Designing an antibody Fv against a DUF3870 protein

The target is a DUF3870 domain-containing protein from Aquificaceae.

Target sequence (residues cited without a prefix): MGAIGPYHYKVWVIGDILDRYESCKNGARKPKAKLFVKPSEEKKLNRNAYFENVVIYAVDIENIIESLESPLREIIAGRYFEGDVRTFMEDFGIRSRREARRLIVRAVNKFFHEVERYRRSTKNTA

Starting Fv (heavy chain H: and light chain L:, each numbered sequentially): VH: QITLKESGPTLVKPTQTLTLTCTFSGFSPDGTVLGDSWIRQPPGKALEWLASISLYGNKYNNPSLKSRLTVTKDTSKNQVVLTMTNMDPVDTATYYCARIEIDEDKPTFKTIWGQGTLVTVSS VL: DIQMTQSPSSLSTSVGDRVTITCRASQDIDYYLAWYQQKPGKAPKLLIYAADNLQSGVASRFSGSGSGTDFTFTISSLQPEDVATYFCQQARSRAWTFGQGTKLEIK

Folding the sequences together gives this model.
């Protein structure tokens, strides 16, 4: 029952990524603009203390969003996973709350998975 | 185990800018950091979230205080810093920093608080 | 923003009694609710997270229940060391909000 589990972690993580991505788009950023700073080499000793080992490019997040099938793409782009599920139901004509929640969960899981695949590939190309 | 400690002035005059520092020491062997937050508690009143800096460096400010708050991090010192402009006597409170971690073995959030520092705003 | 309304604001009862405190959210927050204990001059201590999960190292007499907008915190048998202020916090949004607290005293 009701733990803030792996799903909530995913929502927080993808929310952060989308916040940064949207900021870069609104600022007319270059296609290769970095969303996050690569951590210093000295930070290997304590991953929980301060810094992130993440390099993410705005253009790659955009490509991941565009690769999603509907309605998953729209759920992520419109951030329906952060709002009241009834708003998503109204906008997409969905009558079942259970089905609406399942679609939102699927969108979050799919997007998180694709971002994690991307993150692993960027670490390995250094 | 990770420890958080707030430091900064305990007395500030109205209109001055408050700068508080949260220093992290140790580590949490089982946690993944989601972000760091500043929270305050006026004497005898509810806690109020002020600002956060997330896992990916995004900054979030309480909308009611948005223009007054800046949160930054100093990687060389393991510190997160809060700056709050135009202090007023109503801002007198105990200020806390907190770290949010997730335990991926148990899909649960952990919140680790500093001990707090009382900041009094008076002439 | 999400408002948290806590009841009662204070409570005085006897050792061994069952204590019940409630929180109500102004909108649906699913299970994203935590309960804290705070003693004078100390930082808040997390007791319950995600509405009904007991934090590690916390005594089993503490429990939580509820979902959506209505949440309950219970101490099954009050102990002298439980004198403190208790409050809830929603974590549905990054803009955390907290209940005003319930001051618990022993008769």
């Amino acid at each position: 029952m009701g733990a803030i589990g792996p799903y909530h972690y995913k929502v927080w993580v993808i929310g952060d990524i989308l916040d940064r991505y949207e900021s870069c788009k609104n600022g007319a950023r270059k296609p290769k603009a970095k969303l996050f700073v690569k951590p210093s080499e000295e930070k290997k000793l304590n991953r929980n203390a301060y810094f992130e080992n993440v390099v993410i490019y705005a253009v790659d997040i955009e490509n991941i969003i565009e690769s999603l099938e509907s309605p998953l793409r729209e759920i992520i782009a419109g951030r329906y996973f952060e709002g009241d599920v009834r708003t998503f139901m109204e906008d997409f004509g969905i009558r079942s709350r259970r089905e609406a929640r399942r679609l939102i969960v699927r969108a979050v899981n799919k997007f998180f998975h694709e971002v994690e695949r991307y993150r692993r590939s960027t670490k390995n190309t250094a | 185990q990770i420890t958080l400690k707030e430091s900064g002035p305990t007395l500030v005059k109205p209109t001055q800018t408050l700068t508080l520092t949260c220093t992290f020491s140790g580590f949490s062997p089982d946690g993944t950091v989601l972000g760091d937050s500043w929270i305050r508690q006026p004497p005898g009143k509810a806690l109020e979230w002020l600002a956060s800096i997330s896992l990916y460096g995004n900054k979030y400010n309480n909308p009611s205080l948005k223009s007054r708050l800046t949160v930054t991090k100093d990687t060389s010192k393991n510190q997160v810093v809060l700056t709050m402009t135009n202090m007023d006597p109503v801002d007198t409170a105990t200020y806390y920093c907190a770290r949010i971690e997730i335990d991926e073995d148990k899909p649960t959030f952990k919140t680790i608080w500093g001990q707090g520092t009382l900041v009094t705003v008076s002439s | 923003d999400i408002q948290m309304t806590q009841s009662p604001s204070s409570l005085s009862t006897s050792v061994g009694d069952r204590v019940t405190i409630t929180c109500r959210a102004s909108q649906d927050i699913d299970y994203y609710l935590a309960w804290y204990q705070q003693k004078p001059g100390k930082a808040p201590k997390l007791l319950i997270y995600a509405a009904d999960n007991l934090q590690s190292g916390v005594a089993s007499r503490f429990s939580g229940s509820g979902s959506g907008t209505d949440f309950t915190f219970t101490i099954s048998s009050l102990q002298p060391e439980d004198v403190a202020t208790y409050f809830c916090q929603q974590a549905r949004s990054r803009a955390w909000t907290f209940g005003q607290g319930t001051k618990l005293e022993i008769k």

All structures and binding effects described here come from prediction, and none has been measured.

1. What happens when H:Y56F, H:I102F and L:Y32F come together? H:Y56 in CDR-H2 lies against D16, I17, F36, V54 and I56, H:I102 in CDR-H3 meets Y9, and L:Y32 in CDR-L1 meets H8. The modelled interface improves, making this the working design. In a shifted pose, H:F56 contacts D16, F36 and F51, while the other rings keep their partners. Aromatic packing may help, but no swap can be credited alone.

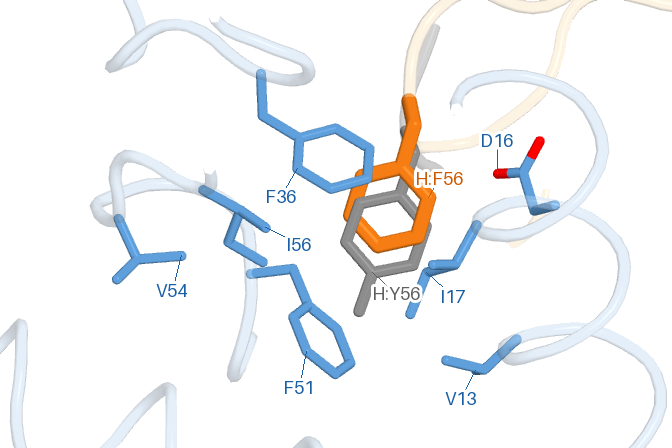
H:Y56F near D16, F36 and F51, with the old side chain gray, the new one orange and target residues blue. Each close-up shows one of several predicted models, with close polar atoms joined by dashes; the text follows the consensus of the predictions, so the two can differ.

2. How does H:G57D fare, where the CDR-H2 glycine only grazes R20? Predicted binding is about the same, so the working design stands. The aspartate lands near the like-charged E42, and H:G31 loses a backbone hydrogen bond to N46, apparently at little cost.

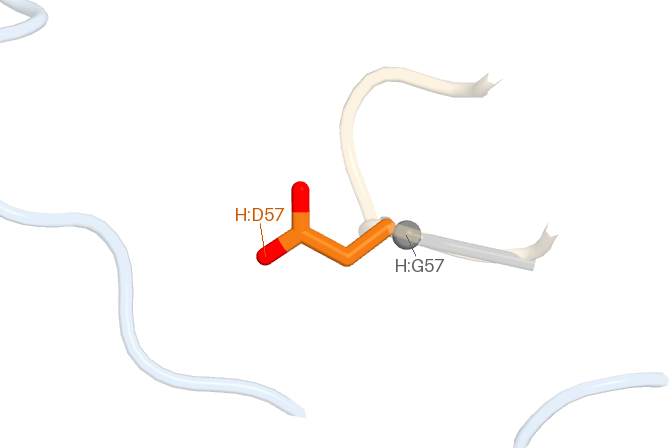
H:G57D, with no target residue close enough to draw.

3. What do H:P107E, L:Y31D and L:R94K do? Neither H:P107 in CDR-H3 nor L:Y31 in CDR-L1 has a lasting contact, while L:R94 in CDR-L3 touches W12 and D16 and hydrogen-bonds to the W12 backbone. Modelled binding holds level, and the swaps are dropped. H:E107 meets P6 and L:D31 hydrogen-bonds to H8. Lysine, also long and positive, reproduces the arginine's contacts.

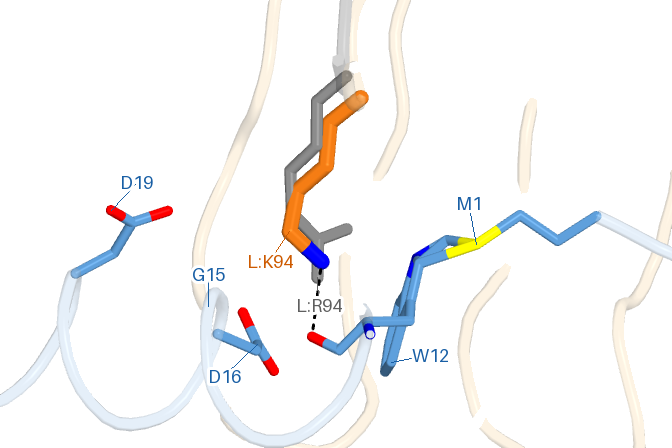
L:R94K beside W12, D16 and D19.

4. What comes of L:A91Y, enlarging a CDR-L3 residue that brushes H8 and W12? Predicted binding hardly changes, so alanine stays. The ring rests on H8 and L:R92 reaches E82, but these added contacts bring no evident benefit.

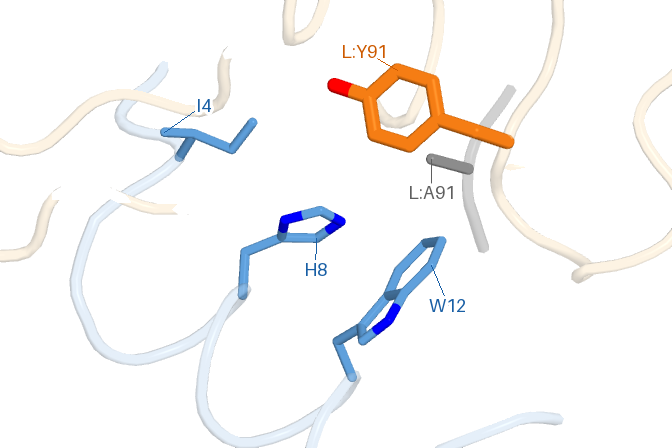
L:A91Y with I4, H8 and W12.

5. How about H:S54D, H:F56H and L:D28G? In CDR-H2, H:S54 hydrogen-bonds to D16 and H:F56 touches D16, F36 and F51. In CDR-L1, L:D28 forms salt bridges with R97 and R101. The set is predicted to impair binding severely and is discarded. No reliable pose emerges, though an acid facing D16, a more polar ring and the removed charge are all plausible causes.

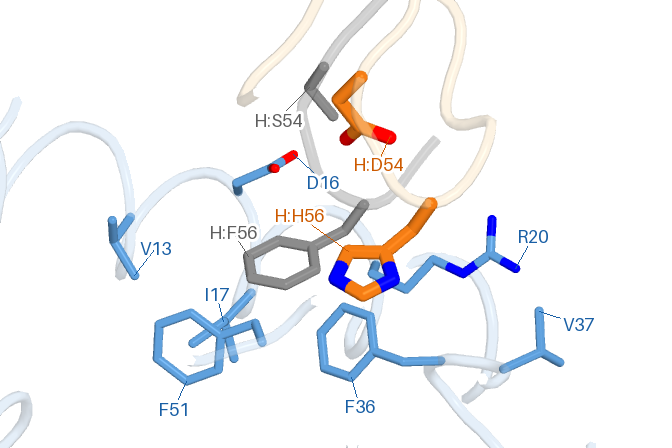
H:F56H and H:S54D laid onto the earlier pose, near D16, F36 and F51.

6. What follows from H:T32I, H:G57D and H:I100L? H:T32 in CDR-H1 skims Y9, N46 and N48 to Y50, H:G57 grazes R20, and H:I100 in CDR-H3 leans on W12. The trio is predicted to boost binding and is kept. H:L100 stays on W12, H:I32 brushes Y9 and R47, and H:D57 remains at the edge of R20. The pose moves, but these contacts do not explain the gain.

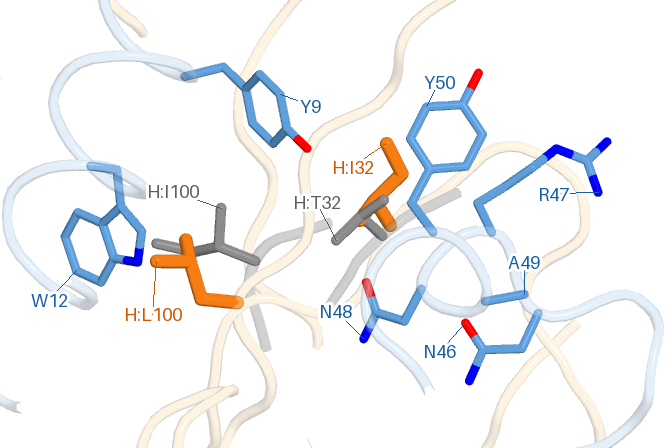
H:T32I and H:I100L with Y9, W12, R47 and Y50.

7. What if H:F56Y accompanies L:A91Y? H:F56 now touches D16, I17 and V37, with a backbone hydrogen bond to D16, and L:A91 just reaches W12. The modelled interface improves, and both swaps enter the working design. H:Y56 trades V37 for F36 and I56 and hydrogen-bonds to R119, while L:Y91 only brushes W12. H:V33, H:L55 and H:K73 settle against Y50. Since L:A91Y was neutral in round 4, the restored hydroxyl or the new pose may be responsible.

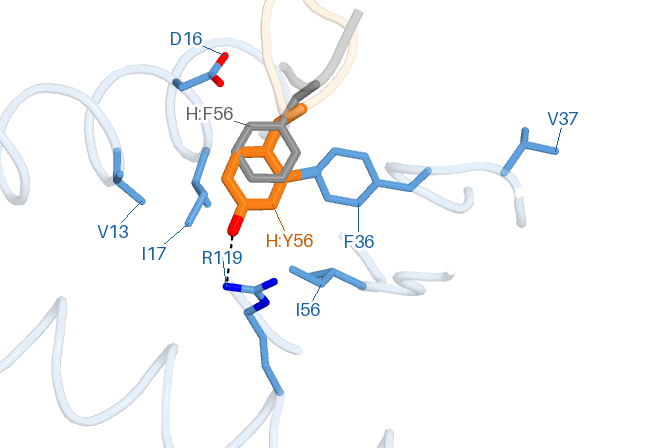
H:F56Y among D16, I17, F36, I56 and R119.

8. How do H:D36S, H:D57G and L:R92N play out? H:D36 in CDR-H1 hydrogen-bonds to Y50, the H:D57 backbone bonds to R20, and L:R92 in CDR-L3 skims W12. The modelled interface deteriorates, so none is kept. Both bonds disappear, along with the packing around Y50, and L:N92 finds no stable partner. Loosening the hold on Y50 may account for the decline.

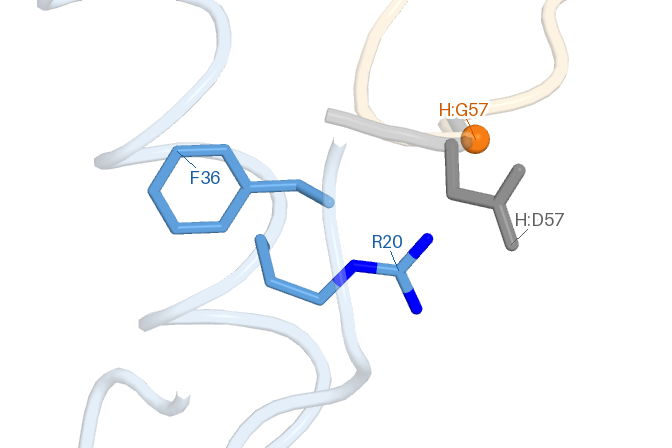
H:D57G near R20 and F36.

9. What does L:R94K do alone, now that the arginine adds a D19 salt bridge to its W12 and D16 contacts? Computed binding is essentially unchanged, and arginine remains. Lysine loses that bridge but keeps the rest, suggesting the bridge is dispensable.

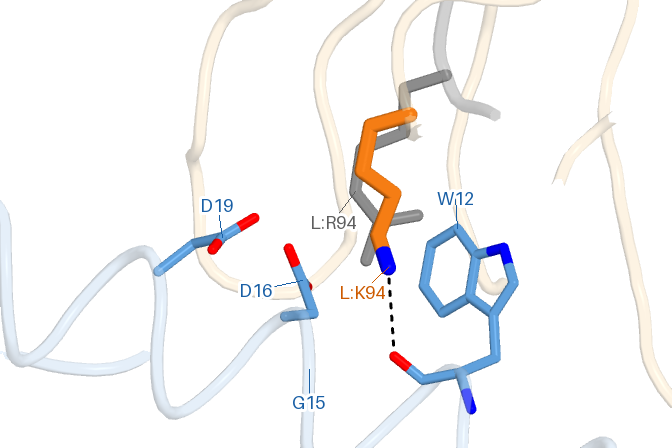
L:R94K with W12, G15, D16 and D19.

10. What is the effect of H:G35V, H:N58H and L:Y91F? H:G35 in CDR-H1 grazes Y50 and L:Y91 grazes W12, while H:N58 in CDR-H2 hydrogen-bonds to D16 and the backbones of D16 and R20. The swaps are predicted to diminish binding and are set aside. H:V35 and L:F91 engage W12, but H:H58 lies against D19 and R20 without those bonds. H:L55 and H:Y56 also lose backbone bonds to D16, so damage to this polar network probably outweighs the gains.

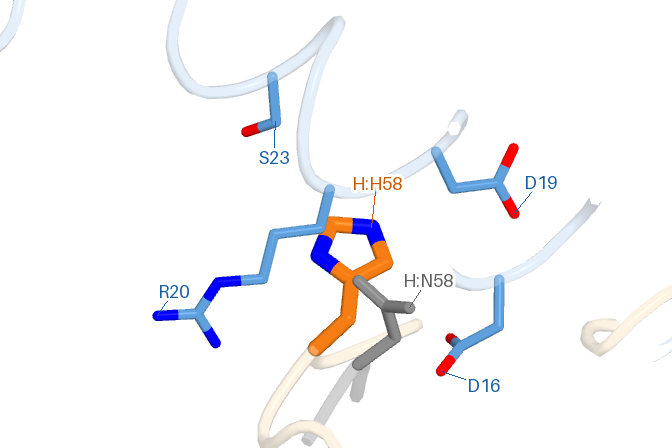
H:N58H beside D16, D19, R20 and S23.

11. Where do H:I32L, H:S54Y and H:D57G lead? H:I32 rests on Y9, H:S54 bonds to D16, and the H:D57 backbone bonds to R20. Predicted binding falls sharply, and the working design stands. With no trustworthy pose the cause is uncertain, but as in round 5, the small serine facing D16 has been replaced, here by a ring that may not fit.

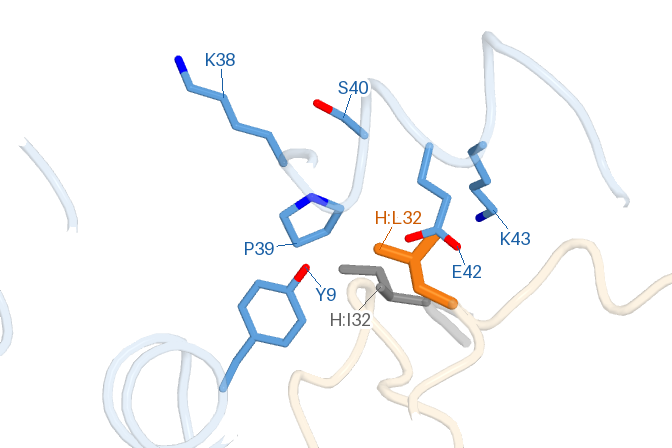
H:I32L with Y9, K38, P39 and E42.

12. What about H:N58D, H:F102D and H:F109W? H:N58 bonds to D16 and R20, while in CDR-H3, H:F102 covers G5 and Y9 and H:F109 touches H8, Y9 and W12. The combination is predicted to impair binding greatly and is rejected. The binder cannot be placed with confidence. An acid near D16 and D19, lost aromatic packing or tryptophan's bulk could each contribute.

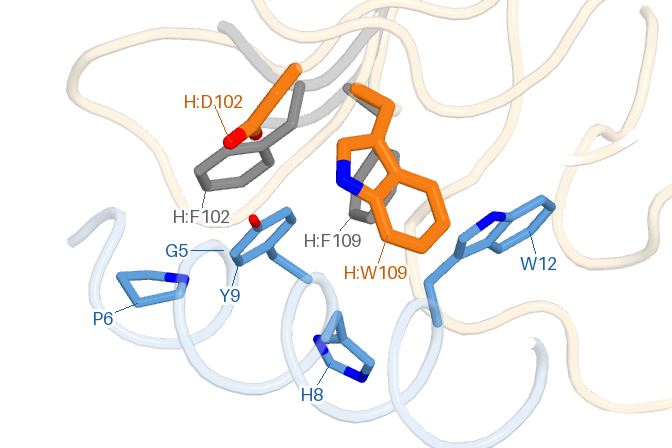
H:F102D and H:F109W laid onto the earlier pose, near G5, H8, Y9 and W12.

13. How does L:Y31D fare by itself, with the tyrosine now against I4 and H8? It is predicted to improve binding and joins the working design. The aspartate hydrogen-bonds to H8, and a shift brings H:Y60 against D19 and H:F109 against G5. A short acceptor may suit the histidine, though context seems to matter, since the same bond came with no net gain in round 3.

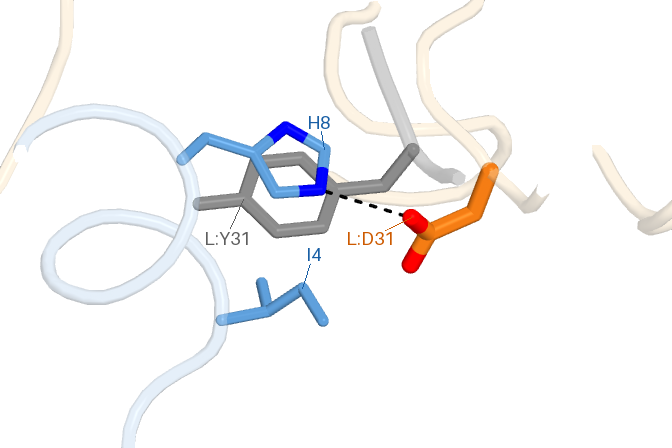
L:Y31D near I4 and H8, with the old binder laid onto the new pose.

14. What happens with L:A50H, where the CDR-L2 alanine sits against I4? The modelled interface deteriorates badly, so alanine stays. Histidine contacts H8 instead, L:Y91 loses the hydrogen bond and packing it now has with H8, and H:F109 leaves G5. The larger side chain probably crowds a snug site.

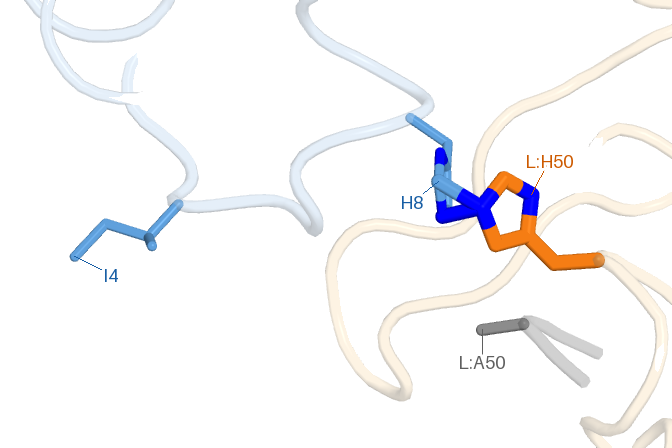
L:A50H beside I4 and H8.

15. What do H:D30S, L:R94F and L:W96L bring? H:D30 in CDR-H1 has no regular partner. In CDR-L3, L:R94 bonds to the W12 backbone and pairs with D19, and L:W96 leans on W12. They are predicted to diminish binding and are dropped. L:F94 still touches W12 and D16 but lacks the polar links, while H:S30 and L:L96 make no lasting contact. Although L:Y91 moves onto W12, the lost backbone bond and tryptophan packing are likely causes.

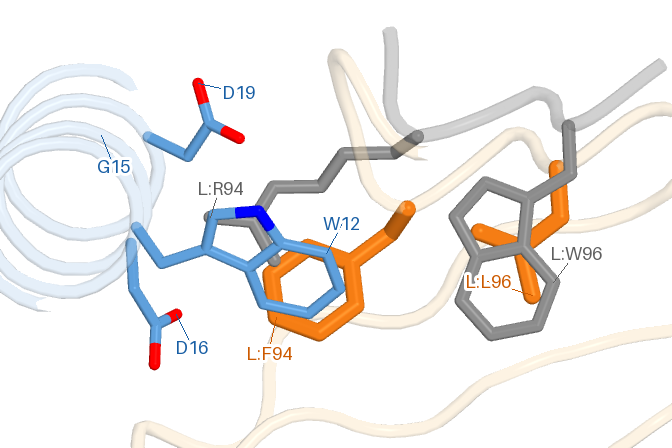
L:R94F and L:W96L with W12, D16 and D19.

16. How does the pair H:Y56F and L:R94K behave? The tyrosine touches D16, I17, F36 and V37, and the arginine engages W12, D16 and D19. Modelled binding stays much the same, and neither is adopted. H:F56 contacts V13, D16, I17 and F51, while L:K94 keeps the W12 bond and pairs with D16. These conservative swaps seem to exchange comparable contacts.

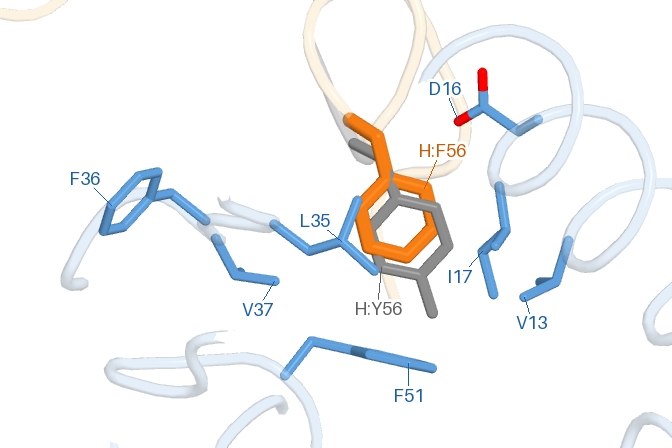
H:Y56F among V13, D16, I17 and F51.

17. What if H:Y56F comes instead with H:P107E and H:F109I? H:Y56 sits as before, H:P107 touches P6, and H:F109 covers G5, H8 and Y9. This set is predicted to boost binding and is kept. H:F56 meets D16, I17, F36 and F51 and adds a backbone bond to R20. H:E107 stays on P6, and H:I109 only skims G5 and H8. CDR-L1 gains contacts with D84 and R86, so the smaller H:I109 may let the Fv reseat, although no round isolates it.

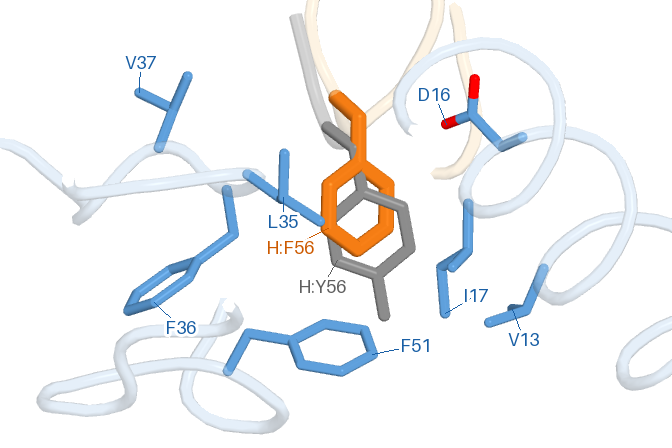
H:Y56F with D16, I17, F36 and F51.

The design from round 17 is the best overall, with a confidently modelled interface and far better predicted binding than the start. It carries H:T32I, H:Y56F, H:G57D, H:I100L, H:I102F, H:P107E, H:F109I, L:Y31D, L:Y32F and L:A91Y.

Final sequence: VH: QITLKESGPTLVKPTQTLTLTCTFSGFSPDGIVLGDSWIRQPPGKALEWLASISLFDNKYNNPSLKSRLTVTKDTSKNQVVLTMTNMDPVDTATYYCARLEFDEDKETIKTIWGQGTLVTVSS VL: DIQMTQSPSSLSTSVGDRVTITCRASQDIDDFLAWYQQKPGKAPKLLIYAADNLQSGVASRFSGSGSGTDFTFTISSLQPEDVATYFCQQYRSRAWTFGQGTKLEIK

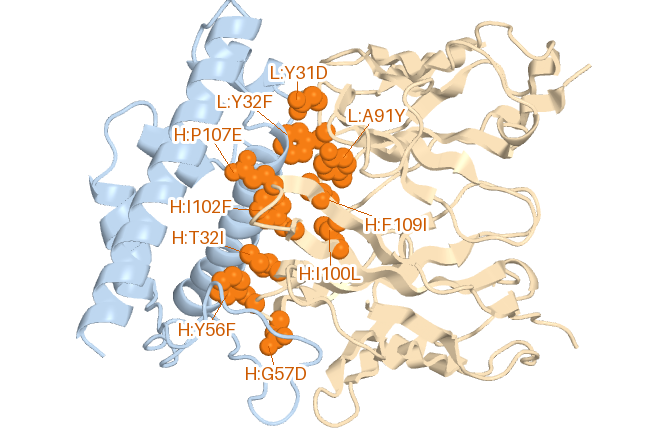
The final complex, with the target pale blue, the binder pale orange and side chains that differ from the start as orange spheres.

What does this target want from a binder? Around D16 and D19, the predictions favor neutral hydrogen-bonding side chains at H:S54, H:N58 and H:Y60, with phenylalanine or tyrosine at H:56 reaching I17 and F36. Around Y9 and W12 they favor hydrophobic cover from H:I32, H:L34, H:L100, H:F102 and L:W96, plus arginine or lysine at L:94 for the W12 backbone. Acidic L:D28, L:D30 and L:D31 complement R97, R101 and H8, and the small L:A50 fits against I4.

The clearest swap to avoid is L:A50H, which alone causes a large predicted loss. Combined swaps also argue, less directly, against acidic or bulky residues at H:54, replacing H:N58, an acid at H:102, and stripping the polar bond and aromatic cover that CDR-L3 gives W12.